Researcher: The target is helicase BlpT.

Target sequence: MEVKRKVISMEERDVIQEARTTITLLQTAFSKGFTSSPDALRFEENLDWILRVLSKAKRIDNRLLIELEKFYQTASLLIGLGGLALNEEAFQAWRAYDHWHYEVVKPQLQVYGPTVVL

Starting minibinder: MSELEFLKAQAYEYIDLVAERRRRIEAGEPEWSEEAELALFRFYDELFALIRAYLRERGLRWPAS

Predicted structure:
Amino acid sequence: MEVKRKVISMEERDVIQEARTTITLLQTAFSKGFTSSPDALRFEENLDWILRVLSKAKRIDNRLLIELEKFYQTASLLIGLGGLALNEEAFQAWRAYDHWHYEVVKPQLQVYGPTVVL
Amino acid sequence: MSELEFLKAQAYEYIDLVAERRRRIEAGEPEWSEEAELALFRFYDELFALIRAYLRERGLRWPAS
Repeated sequence: MEVKRKVISMEERDVIQEARTTITLLQTAFSKGFTSSPDALRFEENLDWILRVLSKAKRIDNRLLIELEKFYQTASLLIGLGGLALNEEAFQAWRAYDHWHYEVVKPQLQVYGPTVVL
Repeated sequence: MSELEFLKAQAYEYIDLVAERRRRIEAGEPEWSEEAELALFRFYDELFALIRAYLRERGLRWPAS
């Protein structure tokens, strides 16, 4: 158990770091064009929160998956429905995170989707 | 109110609910039970599905690109 658990933790740490790096790039790029609009403030607060969550995360557990999905849901709504403008650099960082989220979070959430209706 | 405006209003309610709960947790309130977290998650999944269907019927992508 110890060897397999250690390997999983190291791999999970690298995967978590990918998300942290991508979201940090997004935050940095977004700050270059930052305005004080309500949607921009919502987006910044969303970024701040998820980066704090990721900084404390040691493994990809259910609590982290829920937080990552909430981050994705709310950010997607601001960009898609809210019309929050992302400059090219921020948009590319968002696309990179969107890809990571699809590869890492969505498959694990599908295990919880219909069966987590409880 | 148009269907899009209704969906936007629901989406902003969800966004603001999530943000307010996060602020309360940061201020020292206990974390939500797993059941409460899943209830919010389920609500959003239903809302997100409606938004995706709305955009798909109109040839739009989600998120907008």

Modeller: Every structure and outcome here reflects a model's prediction of the interface, and none is measured.

Researcher: The first candidate carries Y12L, A19Y and E35M. Binder Y12 hydrogen-bonds to target D39 and contacts target R42 and L78, A19 grazes target E45, and E35 has no steady partner. How does it fare?

Modeller: It is inferior by the score. Y19 reaches target R42 and E45, and M35 meets target V116, but these gains may not offset the contacts L12 gives up.

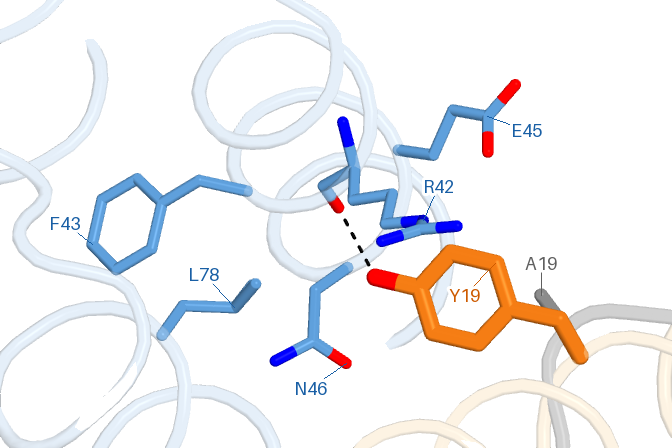
A19Y beside target R42 and E45, with the old side chain gray, the new orange and target residues blue. These views use one predicted model apiece and draw its polar contacts as dashes; a bond that most other predictions lack is treated as absent in the text.

Researcher: What about Y14F and I15L? Y14 hydrogen-bonds to target Q73, and I15 rests against target T74, L77 and L78.

Modeller: The pair is predicted to be neutral. L15 keeps those partners, and the hydrogen bond that F14 cannot make seems dispensable.

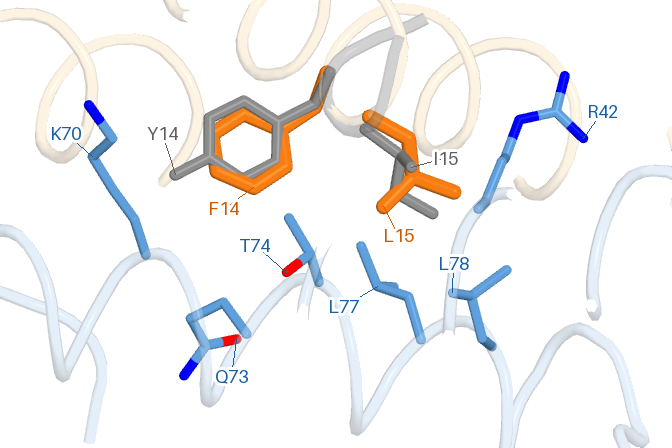
Y14F and I15L near target Q73, T74, L77 and L78.

Researcher: And R22L, Y44W and D45K? R22, on the binder's first helix, hydrogen-bonds to target N46 and lies against target W49. On the second helix, Y44 lacks steady contact, and D45 sits near the target's similarly charged E69.

Modeller: This candidate is far less likely to bind, by the model. L22 loses the hydrogen bond, W44 brushes target Q73, and K45 bonds to target P114's backbone. Removing the charge repulsion apparently isn't enough, though no substitution is isolated.

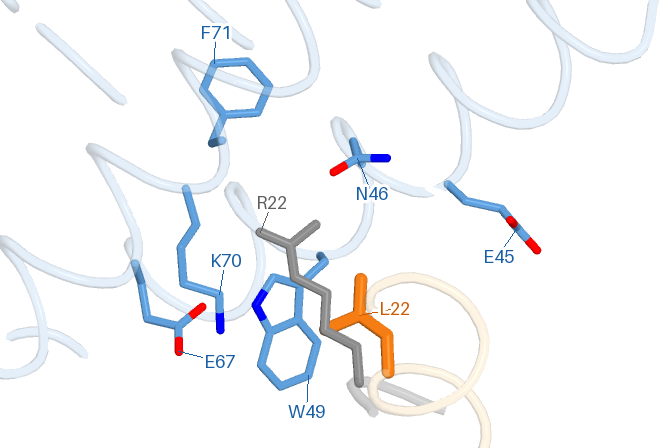
R22L near target N46 and W49.

Researcher: Suppose R22L comes with Y12N and F41M, the last replacing a ring that contacts target E69, Q73 and L109?

Modeller: The score hardly changes. The binder shifts, N12 hydrogen-bonds to target R42, and binder R21 pairs with target E67, perhaps compensating for the lost aromatic contacts.

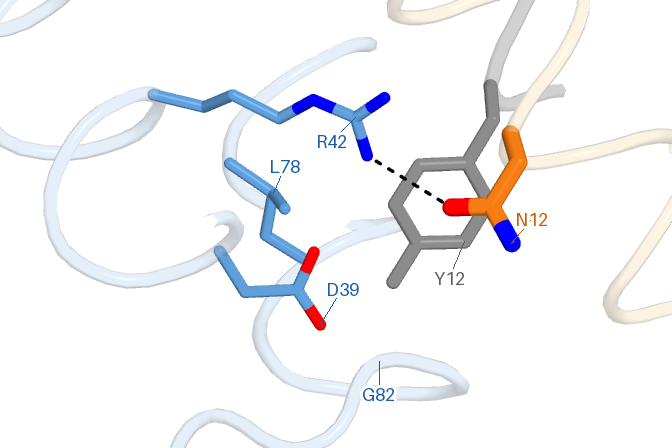
Y12N near target D39 and R42.

Researcher: How about K8F with I15L? K8 lies against target L81.

Modeller: They are predicted to be deleterious. Both positions keep their partners, while binder I25 leaves target W49. Since I15L is tolerated alongside Y14F, K8F is the likelier cause.

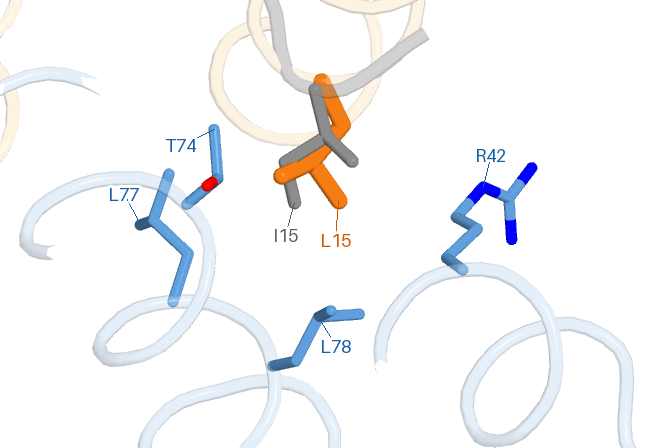
I15L among target T74, L77 and L78.

Researcher: What if I15L joins Y12E, at the position bonded to target D39, and Y44K, at a position without steady contact?

Modeller: The prediction is neutral. E12 forms a salt bridge with target R42, possibly balancing repulsion from target D39, and K44 reaches target Q73.

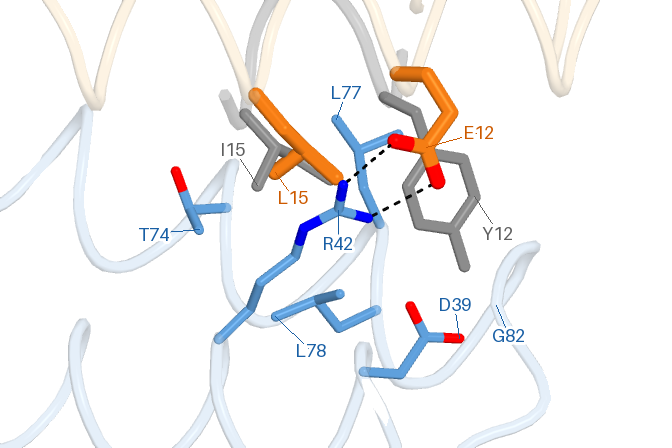
Y12E and I15L near target D39, R42 and L78.

Researcher: Next are K8M, I15K and R22M, whose old residues touch the target around L81, L77 and W49, respectively.

Modeller: That is far inferior by the score. The model cannot place the binder reliably, so no contacts can be read. Burying lysine's charge beside the target's leucines is a plausible cause, though the other two substitutions may contribute.

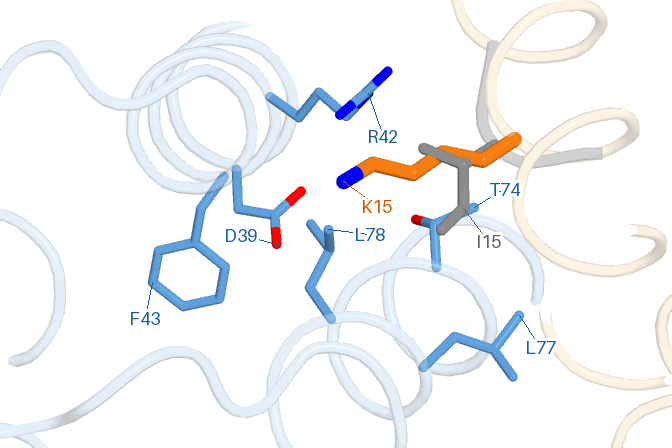
I15K overlaid on the reference pose, near target T74, L77 and L78.

Researcher: And I15L in that leucine patch, with Y44R replacing the unengaged tyrosine?

Modeller: It is predicted to be strongly deleterious. R44 hydrogen-bonds to target Q73, while binder Y14 loses that bond and its contact with target T74. Arginine may disturb this region in a way lysine does not.

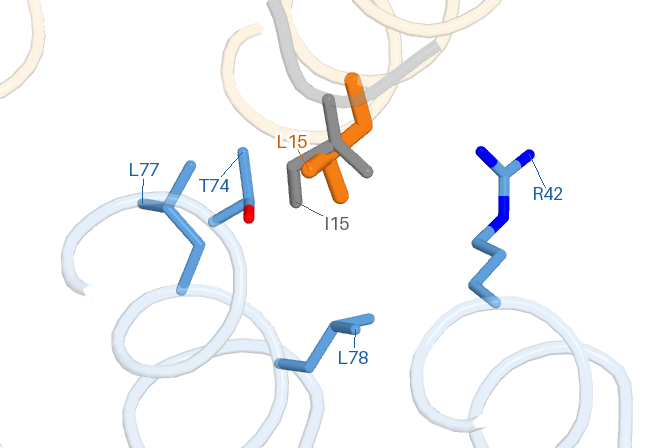
I15L beside target R42, T74, L77 and L78.

Researcher: What of L7M and P63Q? L7 only skims target L81, and P63, in the binder's tail, skims target S76 and W94.

Modeller: Binding is about as likely, by the model, so the start remains the reference. M7 grazes target L81 and Q63 grazes target I79 and G80, probably too lightly to matter.

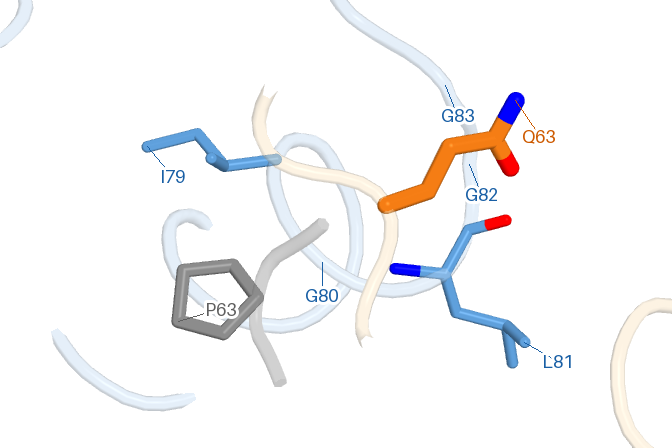
P63Q near target I79 and G80, with the old binder overlaid on the new pose.

Researcher: Now take Y14F, E34L and R42S. Y14 contacts target Q73 and T74, while binder E34 and R42 have no steady partners.

Modeller: This candidate is superior by the score and becomes the reference, carrying all three forward. F14 adds target L77, L34 meets target N62, R63 and I66, and S42 touches target T115. Broader nonpolar contact may help, but the credit cannot be divided.

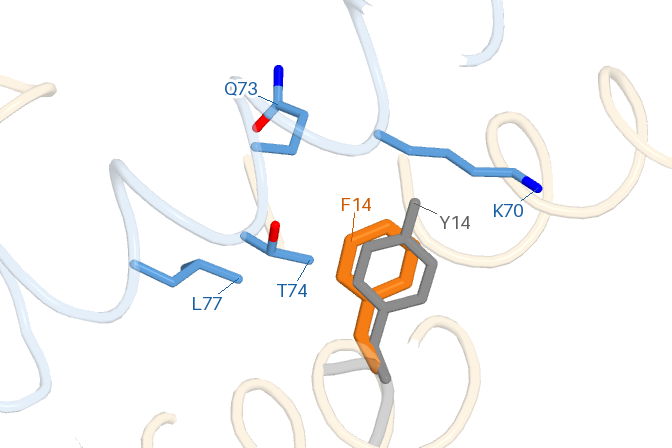
Y14F near target Q73, T74 and L77.

Researcher: From there, what do K8E and D45N do? K8 contacts target L81, and D45 now brushes target T115 and L118.

Modeller: They make binding less likely, by the model. N45 hydrogen-bonds to target Q73, but the binder shifts and its F14 leaves target Q73 and T74, which may be the cost.

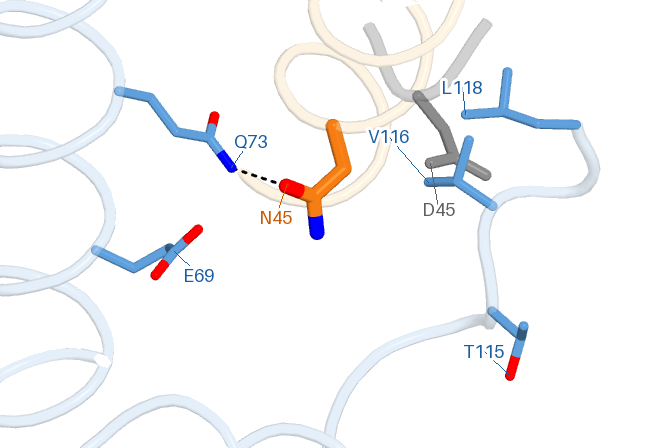
D45N near target E69, Q73 and T115.

Researcher: And Y12Q with A19Y? Y12 contacts target D39 and R42, and A19 grazes target E45.

Modeller: The pair is predicted to be strongly deleterious. Q12 loses target D39, and Y19 bonds to the target backbone at R42 and N46 as binder F14 and V18 leave target T74. Both candidates with Y19 fare poorly, suggesting a wedging effect, although both also replace Y12.

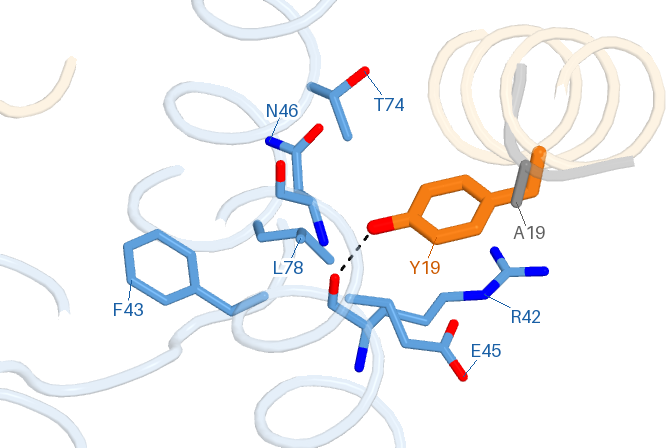
A19Y among target R42, E45, N46 and T74.

Researcher: What about A19L there, plus D16T and E26Q, which remove salt bridges to target R42 and R52?

Modeller: The result is level by the score. L19 settles against target R42 and E45, and Q26 keeps target W49. The bridges may matter little, or leucine may compensate.

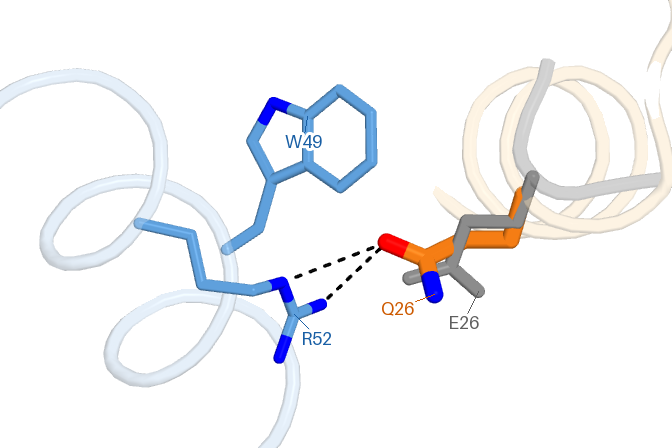
E26Q beside target W49 and R52.

Researcher: Consider R22Y and P63K. R22 contacts target N46 and W49, and P63 now rests on target Y72, S76 and W94.

Modeller: They are predicted to be beneficial, and both enter the reference. Y22 lies against target N46 and W49, K63 meets target G80, and binder R21 gains a salt bridge to target E67 and contact with target K70. An aromatic ring plausibly suits tryptophan's flat surface, though K63 could contribute.

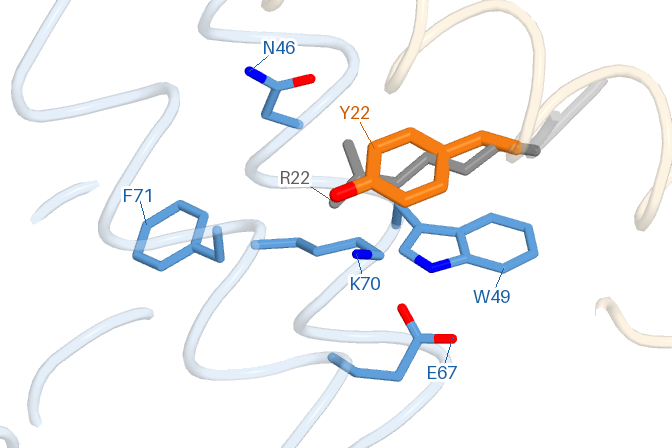
R22Y near target N46, W49, E67 and K70.

Researcher: How do L7M and L34F compare? L7 skims target L81, and L34 now touches target L118.

Modeller: They are far inferior by the score. F34 meets target N62, R63 and I66, but binder R21 loses target E67 and K70. With L7M tolerated earlier, the bulkier ring is the main suspect.

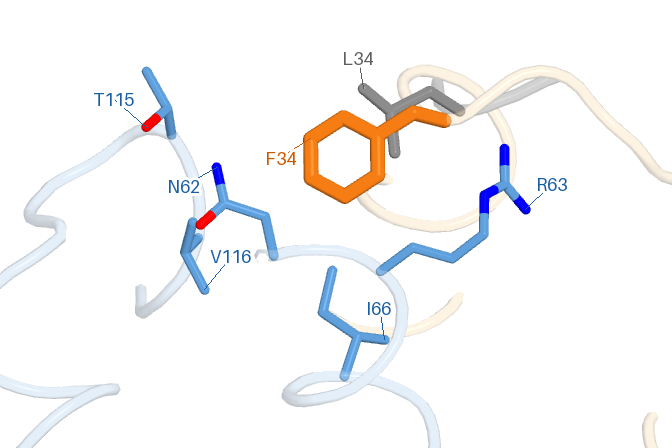
L34F near target N62, R63 and I66, with the old binder overlaid on the new pose.

Researcher: What about reverting with Y22R, L34E and S42R? Y22 contacts target N46 and W49, L34 touches target L118, and S42 now lacks a steady partner.

Modeller: Binding becomes less likely, by the model. R22 and E34 hydrogen-bond to target N46 and N62, respectively, yet these polar contacts apparently fall short of the packing they replace.

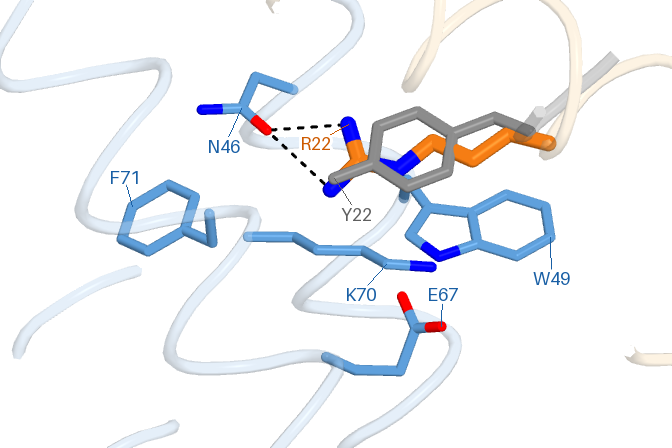
Y22R beside target N46 and W49.

Researcher: What happens with D16S and E31P? D16 forms a salt bridge with target R42, and E31, in the loop between the binder's helices, forms one with target R63.

Modeller: The pair is predicted to be neutral, and the reference stays. Neither S16 nor P31 keeps a steady partner. Both candidates that give up D16 come out level, so its bridge seems to add little.

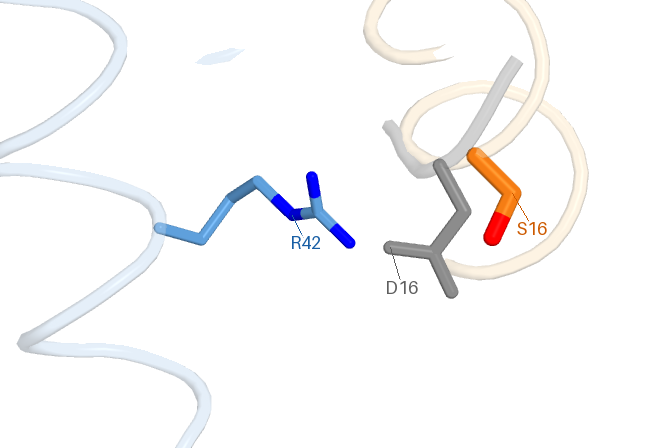
D16S near target R42.

Researcher: And Y22R and S42R again, this time with F14Y, where F14 touches target Q73, T74 and L77?

Modeller: That is predicted to be strongly deleterious. Y14 bonds to target Q73 but loses target L77, binder R42 bonds to the backbone of target Y112, and binder R21 loses its salt bridge. This fits a preference for the reference's F14, Y22 and S42, without separating them.

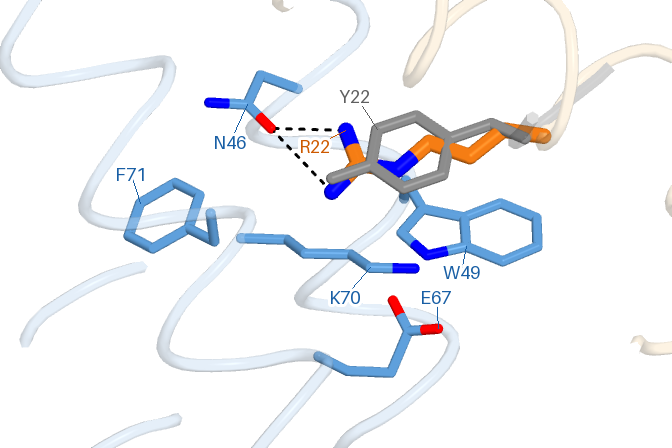
Y22R near target N46, W49, E67 and K70.

Researcher: How does Y22R fare with L7Q and I51L? Y22 lies against target N46 and W49, while L7 grazes target L81 and I51 rests against it.

Modeller: This candidate is far less likely to bind, by the model. Q7 has no steady contact, L51 keeps target L81, and R22 hydrogen-bonds to target N46. Binder R21 loses target E67 and K70, and binder I25 leaves target W49. Every candidate that restores R22 loses ground, suggesting that tyrosine helps seat this helix, though Y22R never appears alone.

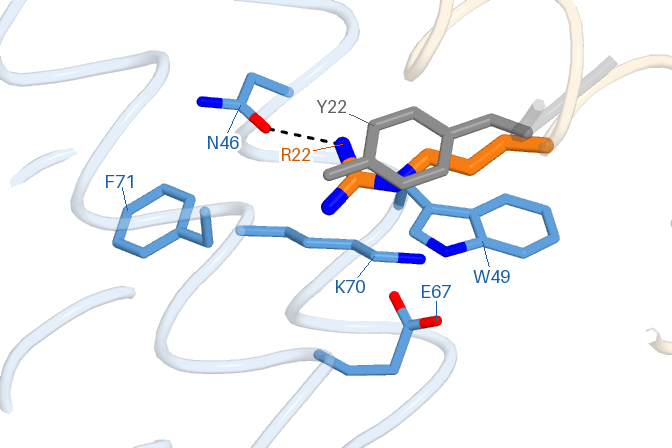
Y22R among target N46, W49, K70 and F71.

Researcher: Which design is best overall?

Modeller: The one carrying Y14F, R22Y, E34L, R42S and P63K. It is far superior to the start by the score, and the model is confident in its interface.

Final sequence: MSELEFLKAQAYEFIDLVAERYRRIEAGEPEWSLEAELALFSFYDELFALIRAYLRERGLRWKAS

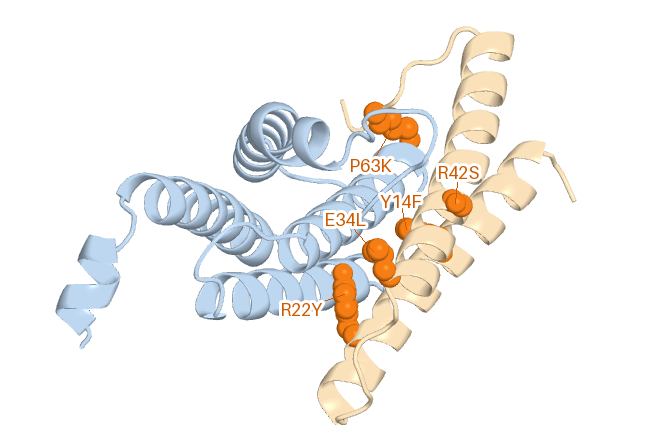
The whole final complex, with the target pale blue, the binder pale orange and the side chains that differ from the start as orange spheres.

Researcher: What does this target want from a binder?

Modeller: The predictions favor nonpolar cover for the target's T74, L77, L78 and L81 patch, supplied by binder F14 and I15 with A11, L47, I51 and W62 around them. They also favor the candidates with tyrosine at binder position 22 against target W49, leucine at 34 and a small serine at 42, although each arrives with other substitutions. Binder F41 lies across target I66, E69, K70 and Q73, with binder R21 and E37 forming salt bridges nearby. The bridges from binder D16, E26 and E31 appear dispensable.

The predictions caution against a charge at binder position 15, bulky rings at 19 or 34, arginine at 44, and replacing K8, all inferred from combined substitutions. New hydrogen bonds often appear in inferior candidates, so the model seems to favor keeping the first helix well seated over adding polar contacts.